# Reading the interface between an antibody and a cyclophilin-like protein

The starting design is an antibody Fv whose heavy chain (HC) and light chain (LC) both rest against a cyclophilin-like domain-containing protein from Pediococcus. Every structure and binding effect described here is computed rather than measured.

Target sequence: MKITFNESAYLLEPEKNHTAAAIQKKFPQTLTLQRRGDIEYYAKLAFQPVTVGVTTTAQIHAGGLYYYEDWNVLSFQLQGADITPFKMIYLGELESTFVRLLRDAQSELTVKLSND

Starting design: VH: QVQLQQSGPRLVRPSQTLSLTCAISGDSITTSPAAWSWIRQSPSRGLEWLGRTRYSSSWENDYAVSVKSRITVNPDTSRNQFTLQLNSVTPEDTALYYCARIYGYFQGFDIWGQGTLVTVSS VL: QSALTQPASVSGSPGQSITISCTGTSSDSGRGLIVSWYQQHPDKAPKVLLYENSKRASGVSSRFSGSKSGNTASLTISGLQAEDQADYHCSSKGSNTEMVFGGGTKLTVL

The predicted pose of the binder on its target:
């Protein structure tokens, strides 16, 4: 999986789960990310991936890419948190160089997600 | 507009069960992503979170360690309300009790009930 | 995380800015401090001012702002008004999946 931002590419190895697979089947996707403080960037999906039987977690770490079913968003996490009783699906690990770039970036970003 | 309306007795004798009700209007108790909590306030301890209930695919409850052996929070979908039961009360349980909602995963209590002052005394 | 520390009281004059701190007890889990702030007038329920460290709740004046540095969150009130005289609380996720409140800060407007 490839994340393209400002003509630079960043790689992510997707988790082997049905939600990650369902999201990848809709690639390529161009997403507008919204910044939420020092916590995350997020984007609402135009489709709802399958989540039945997929492992969830309330323990969020910095640099993780997650799917949050309740809001139907991809979440690019900049900060760790315990979000109990809420839960997300872990999709994979962002490159540390991309996370550092996001920490200093603007309130709104455009990224392209692709299978390359 | 979401509102929380509390009801229940204001005087409870030691060793008895404290029972309070929080009725929800303008929202459903099964709303996602919401969690429904009880919080109390006293001069000696300030604001103290007691526990919560949340519906996702099933009801899930979490309780503060300090009261875990004595507390139950019960949702009631048919009446759109949730209750607090605190067993074996002592005068140290005298407090102003609130119900409150968290909406979203970053833990702000955005809606509060009006408060119920409960006195535990013989 | 297991406790939040606030000053017991702060004071300021009308038109001044003041800052109230909220300091967590643990910074070593790799988790950042995420705080909500509440205003409580006498005999009233708390009212959320800020959540997620800095996001204002609907209808809250831009005079209220929030920030975080390390393991300390700060609420800043600019252009103090008499109506700002109240108790201020912070909350965060604690240990054992609990919610934790600070001890509260009484703001006096002189």
């Amino acid at each position: 999986m490839k994340i393209t931002f400002n003509e630079s590419a960043y790689l992510l190895e997707p988790e082997k789960n049905h939600t990650a697979a369902a999201i990848q089947k809709k690639f390529p996707q161009t997403l507008t990310l919204q910044r939420r403080g020092d916590i995350e960037y997020y984007a609402k999906l135009a489709f709802q991936p399958v989540t039945v039987g997929v492992t969830t977690t309330a323990q969020i770490h910095a640099g993780g890419l997650y799917y949050y079913e309740d809001w139907n968003v991809l979440s690019f996490q900049l900060q760790g948190a315990d979000i109990t009783p809420f839960k997300m699906i872990y999709l994979g690990e962002l490159e540390s160089t991309f996370v550092r770039l996001l920490r200093d970036a603007q309130s709104e970003l455009t990224v392209k997600l692709s299978n390359d | 507009q979401v509102q929380l309306q509390q009801s229940g007795p204001r005087l409870v004798r030691p060793s008895q069960t404290l029972s309070l009700t929080c009725a929800i209007s303008g929202d459903s108790i099964t709303t996602s992503p919401a969690a429904w909590s009880w919080i109390r306030q006293s001069p000696s301890r300030g604001l103290e979170w007691l526990g919560r209930t949340r519906y996702s695919s099933s009801w899930e409850n979490d309780y503060a360690v300090s009261v875990k052996s004595r507390i139950t929070v019960n949702p009631d979908t048919s009446r759109n309300q949730f209750t607090l039961q605190l067993n074996s009360v002592t005068p140290e349980d005298t407090a102003l009790y609130y119900c409150a909602r968290i909406y979203g995963y970053f833990q702000g209590f955005d809606i509060w009930g009006q408060g119920t002052l409960v006195t535990v005394s013989s | 995380q297991s406790a939040l520390t606030q000053p017991a009281s702060v004071s300021g004059s009308p038109g001044q800015s003041i800052t109230i701190s909220c300091t967590g007890t643990s910074s070593d889990s790799g988790r950042g401090l995420i705080v909500s702030w509440y205003q409580q007038h006498p005999d009233k329920a708390p009212k959320v001012l800020l959540y997620e460290n800095s996001k204002r709740a609907s209808g809250v004046s831009s005079r209220f702002s929030g920030s975080k540095s390390g393991n300390t969150a700060s609420l800043t009130i600019s252009g103090l008004q008499a109506e700002d005289q109240a108790d201020y609380h912070c909350s965060s996720k604690g240990s054992n999946t609990e919610m934790v409140f600070g001890g509260g800060t009484k703001l006096t407007v002189l």

Residues are numbered sequentially along each chain, and those without an HC or LC label belong to the target.

HC Tyr105, in CDR-H3, lies against a largely hydrophobic patch formed by Tyr68, Trp71, Ile83, Phe86 and Met88. Three salt bridges join HC Arg54 to Asp70, HC Glu60 to Lys87, and LC Glu52 to Arg36. CDR-L1 and CDR-L3 follow the target loop from Gln79 to Thr84. Each mutant is compared with the working design, the best so far, which is initially this Fv.

## 1. HC F106S

This mutation is predicted to be harmless. HC Phe106, in CDR-H3, leans on the strand residues Arg36 and Ile39, whereas the much smaller serine finds no lasting contact. The ring's packing therefore seems dispensable in this setting. With nothing gained, the working design stays.

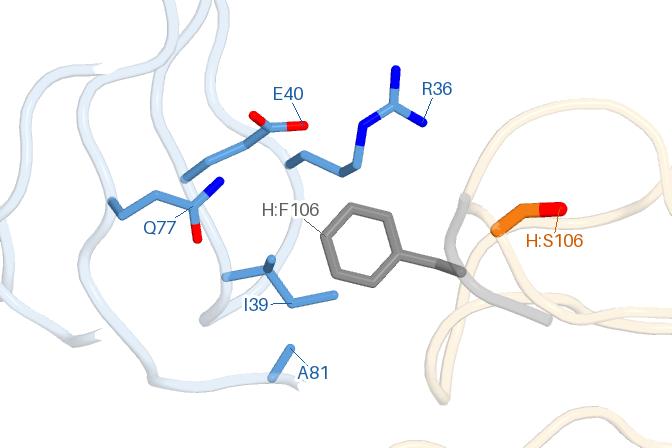
HC F106S, with the old side chain in gray, the new one in orange, and target residues including Arg36 and Ile39 in blue. In every panel, a dashed line is a polar contact in that particular model; only those that persist from model to model count as bonds in the text.

## 2. LC G32Y

The mutant is predicted to bind about as well as the working design and is not kept. In CDR-L1, a backbone hydrogen bond from LC Gly32 to Gln79 gives way to tyrosine packing against the same residue. Next door, LC Arg31 loses its contacts with Gln59 and Gly80. The new packing may offset these losses.

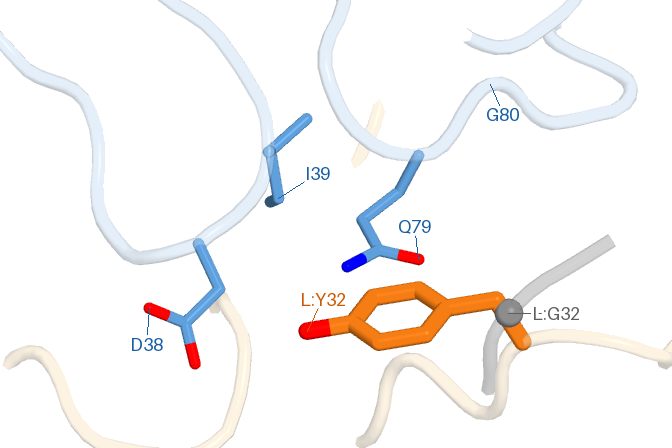
LC G32Y beside target Ile39, Gln79 and Gly80.

## 3. HC S32A + LC R31S + LC T97A

Predicted binding is essentially unchanged. HC Ala32 touches Asp70 but lacks the hydroxyl that bonded to it. LC Ser31 exchanges arginine's contacts with Gln59, Gly80 and Ala81 for a hydrogen bond to the Gly80 backbone, and LC Ala97 only grazes Thr84, where threonine packs.

Elsewhere, the HC Tyr105 backbone gains a hydrogen bond to Arg36, and HC Pro33 parts from Phe86. None of the three original side chains appears essential, though the mutations are not carried forward.

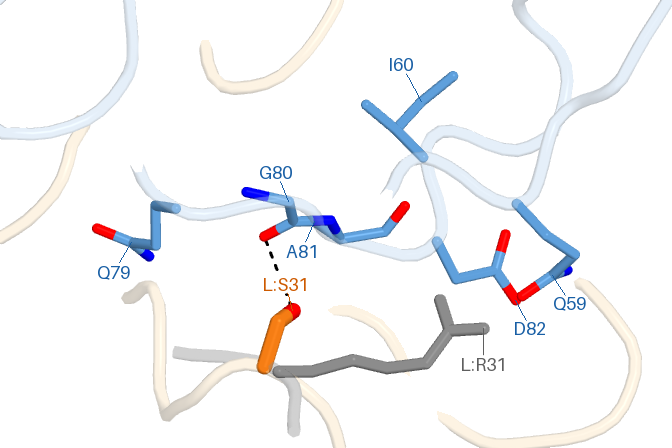
LC R31S with target Gln59, Gly80 and Ala81.

## 4. LC G32L

Leucine here is predicted to be very harmful and is rejected. The mutant cannot be placed reliably on the target, so the fate of the bond between LC Gly32 and Gln79 is unknown. Bulk alone is a poor explanation, because the larger tyrosine is tolerated. A branched side chain may fit less easily than a flat ring, but the contacts do not settle this.

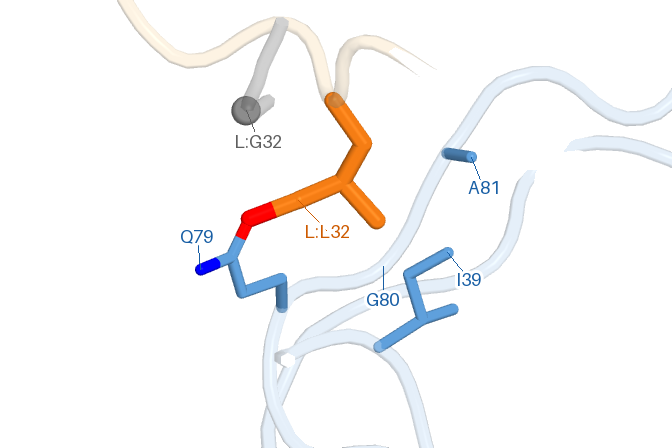
LC G32L near target Ile39, Gln79 and Gly80.

## 5. HC Y105F + HC F106L + LC L33Q

Together these mutations are predicted to destabilize the complex severely, and no dependable binding geometry emerges. Phenylalanine lacks the hydroxyl through which HC Tyr105 can bond to Glu40. Leucine replaces the ring against Arg36 and Ile39, while glutamine introduces polarity at LC Leu33, which hardly reaches Gln79. No single mutation can be blamed, and all are dropped.

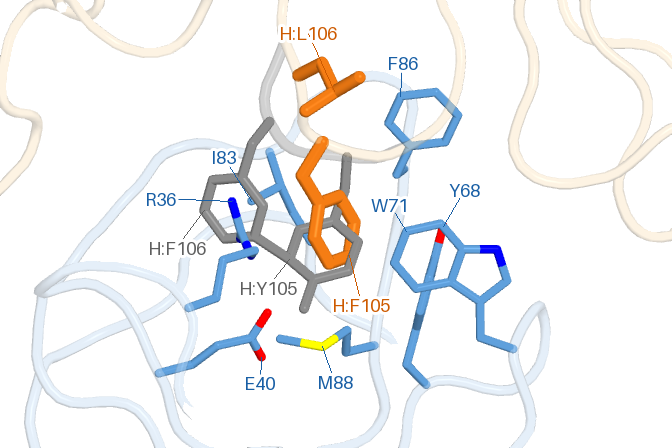
HC Y105F + HC F106L among target Arg36, Glu40, Tyr68 and Phe86.

## 6. HC R54Y

This mutant is predicted to bind far worse and is discarded. HC Arg54, in CDR-H2, pairs with the helical residue Asp70 while lying against Pro85 and Phe86. Tyrosine could offer packing but has no positive charge. The lost salt bridge is thus a likely cause, although there is no trustworthy model of the mutant complex to confirm it.

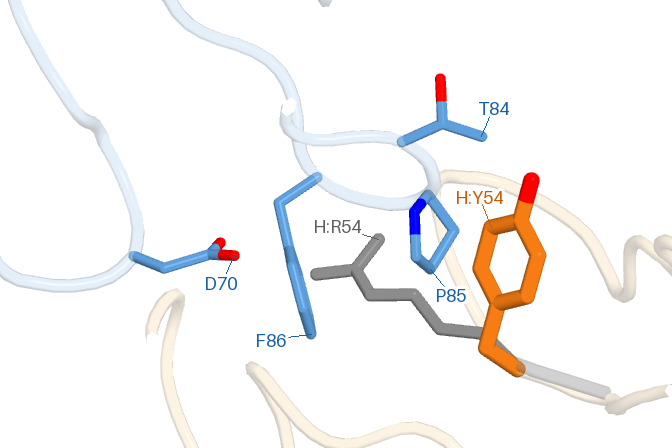
HC R54Y overlaid on the working design's pose, with target Asp70, Pro85 and Phe86.

## 7. HC S32T + HC R52S + LC E52R

The combination is predicted to diminish binding sharply, leaving the antibody's placement uncertain. In CDR-L2, arginine replaces the glutamate paired with Arg36, plausibly turning attraction into repulsion. However, serine also removes the long HC Arg52 side chain from Thr84 and Pro85, and threonine adds a methyl group where HC Ser32 bonds to Asp70. These effects cannot be separated, and the working design stands.

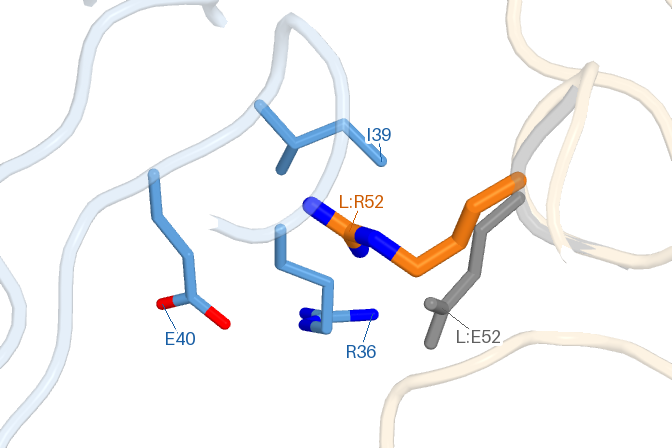
LC E52R superimposed on the working design's pose, near target Arg36, Ile39 and Glu40.

## 8. HC P33N + HC Y105M + LC K93H

This set is predicted to be harmless overall. HC Asn33 keeps proline's contact with Trp71 but not those with Asp70 and Phe86, and HC Ser32 loses its bond to Asp70. HC Met105 gives up Glu40, Trp71 and Met88, yet still covers Tyr68, Ile83 and Phe86 and bonds to Arg36 through its backbone.

In CDR-L3, LC His93 preserves lysine's hydrogen bond to the Thr84 backbone and adds another to that of Asp82. The mutant is not adopted, but it suggests that the hydrophobic patch can accept a nonaromatic partner.

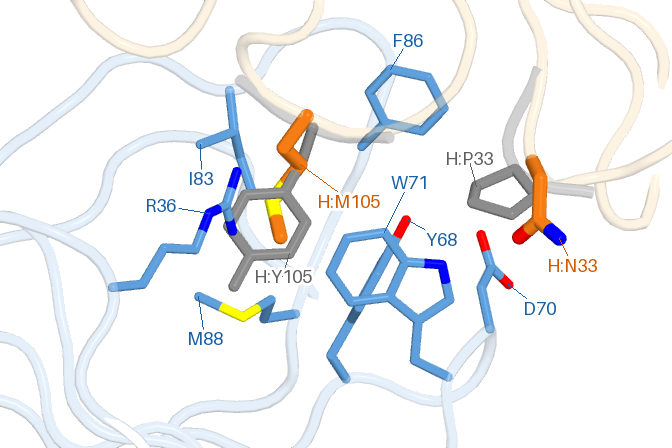
HC P33N + HC Y105M with target Tyr68, Asp70, Trp71 and Phe86.

## 9. HC A35I + LC R31I + LC K93Y

Much worse binding is predicted, with no convincing arrangement of the complex, so the set is abandoned. HC Ala35 only brushes Pro85 and Phe86, and isoleucine may crowd its surroundings. The LC mutations remove two flexible, positive side chains that contact the loop around Asp82. Either crowding or lost polar interactions could contribute.

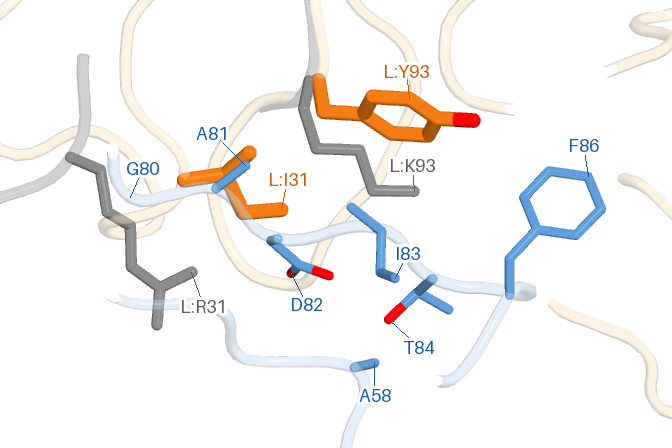
LC R31I + LC K93Y overlaid on the working design's pose, along target Ala81, Asp82 and Thr84.

## 10. HC P33M + HC R54F + HC F106E

These mutations are predicted to be strongly harmful and are left behind. Without a reliable structure, only the old contacts offer clues. Methionine replaces a rigid proline against Asp70, Trp71 and Phe86, and glutamate brings charge beside hydrophobic Ile39. Phenylalanine cannot form the Asp70 salt bridge, which echoes mutant 6 without proving a shared cause.

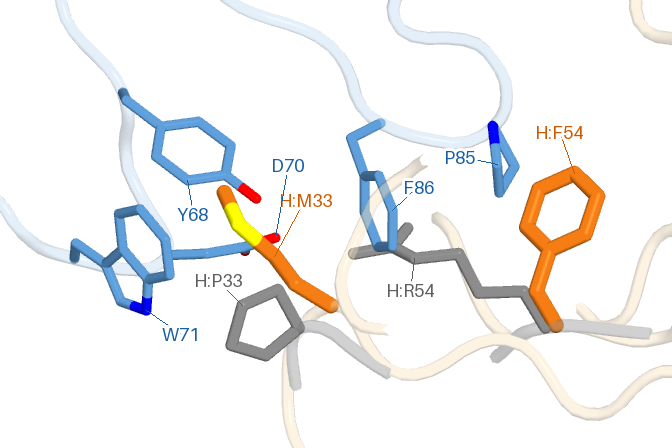
HC P33M + HC R54F placed on the working design's pose, beside target Asp70, Trp71 and Phe86.

## 11. HC I102E + HC Q107G + LC T97N

A large destabilization is predicted, and the binding mode is unresolved. Glutamate puts a charge where HC Ile102 meets the Phe86 ring, which is generally costly in a nonpolar contact. Glycine removes the HC Gln107 side chain that bonds to the Thr84 backbone, and asparagine replaces LC Thr97, another Thr84 neighbour. Their individual shares are unknown, and none is retained.

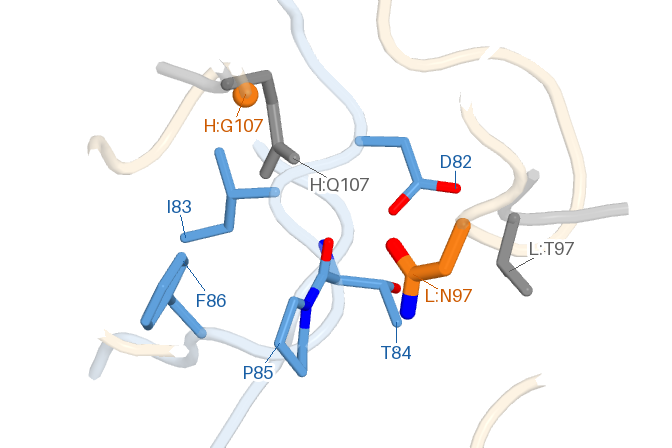
HC Q107G + LC T97N superimposed on the working design's pose, near target Asp82, Thr84 and Phe86.

## 12. HC Y105M + HC F106Y + LC L33F

This mutant is predicted to bind better and becomes the working design. HC Met105 loses tyrosine's contacts with Arg36 and Glu40 but spans the whole hydrophobic patch, as suits a flexible nonpolar chain. HC Tyr106 keeps the packing against Arg36 and Ile39, reaches Ile83, and hydrogen bonds to Gln77, which the phenylalanine side chain cannot do.

LC Phe33, like leucine, scarcely meets Gln79. LC Arg31 loses touch with Gly80, and LC Lys55 now sits near the similarly charged Arg36. The added HC Tyr106 contacts could explain the gain, but the credit belongs to the combination.

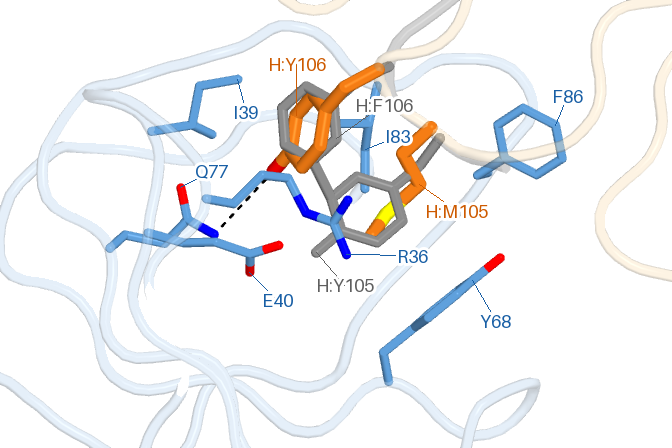
HC Y105M + HC F106Y with target Arg36, Tyr68, Gln77 and Ile83.

## 13. HC Y106G

Glycine is predicted to diminish binding greatly, so tyrosine stays. The mutation removes the side chain that meets Arg36, Ile39, Gln77 and Ile83, and no credible complex is obtained. Since serine is tolerated here in the starting design, losing a ring is an incomplete explanation. Glycine may loosen CDR-H3, or the ring may matter more beside HC Met105.

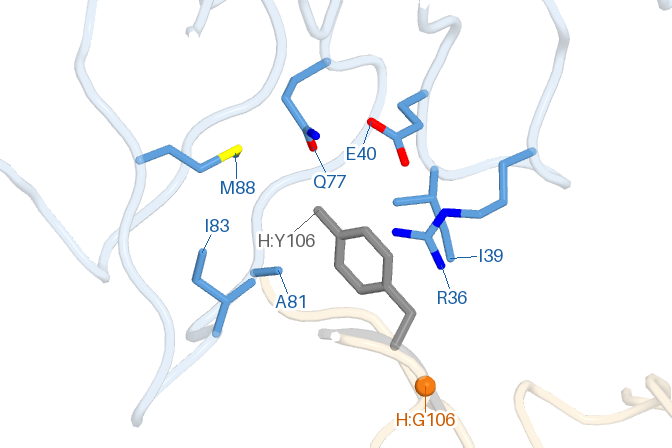
HC Y106G facing target Arg36, Ile39, Gln77 and Ile83.

## 14. LC T97G

This mutation is predicted to boost binding and joins the working design. Threonine's packing against Thr84 is replaced by a hydrogen bond from the LC Gly97 backbone to Asp82, while LC Lys93 gains a bond to the Asp82 backbone. Alanine brings no such bonds in mutant 3, so glycine's conformational freedom may be what lets CDR-L3 settle against this loop.

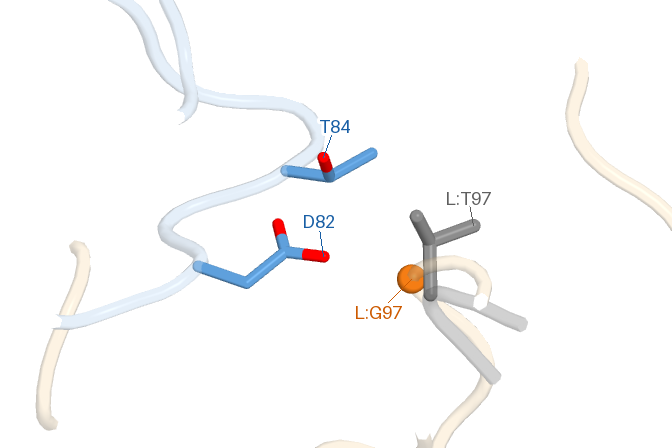
LC T97G beside target Asp82 and Thr84.

## The resulting design and what the target wants

The best design carries HC Y105M + HC F106Y + LC L33F + LC T97G. It is predicted to bind far better than the start, with moderate confidence in the modelled interface.

Final design: VH: QVQLQQSGPRLVRPSQTLSLTCAISGDSITTSPAAWSWIRQSPSRGLEWLGRTRYSSSWENDYAVSVKSRITVNPDTSRNQFTLQLNSVTPEDTALYYCARIYGMYQGFDIWGQGTLVTVSS VL: QSALTQPASVSGSPGQSITISCTGTSSDSGRGFIVSWYQQHPDKAPKVLLYENSKRASGVSSRFSGSKSGNTASLTISGLQAEDQADYHCSSKGSNGEMVFGGGTKLTVL

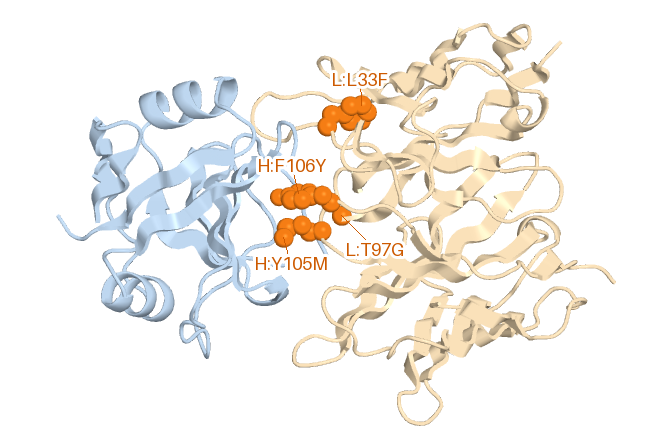
The whole final complex, with the target pale blue, the binder pale orange, and side chains that differ from the start as orange spheres.

The predictions favor nonpolar coverage of the patch around Phe86, supplied by HC Met105, HC Ile102 and HC Pro33. Alongside that methionine they favor HC Tyr106, whose ring packs on Arg36 and Ile39 while its hydroxyl can reach Gln77. At Asp82 and Thr84, they favor hydrogen bonds involving backbone atoms, made by polar LC Lys93 and flexible LC Gly97.

Around this core, the favored design keeps complementary charges. HC Arg54 opposite Asp70 has the clearest support. LC Glu52 opposite Arg36 is tested only in combination, and HC Glu60 opposite Lys87 is untested.

The predictions argue directly against tyrosine at HC 54, leucine at LC 32, and glycine in place of HC Tyr106. More tentatively, the combined mutants discourage reversing the charge at LC 52, placing an acid against Phe86, or enlarging HC Ala35 while removing the positive side chains near Asp82.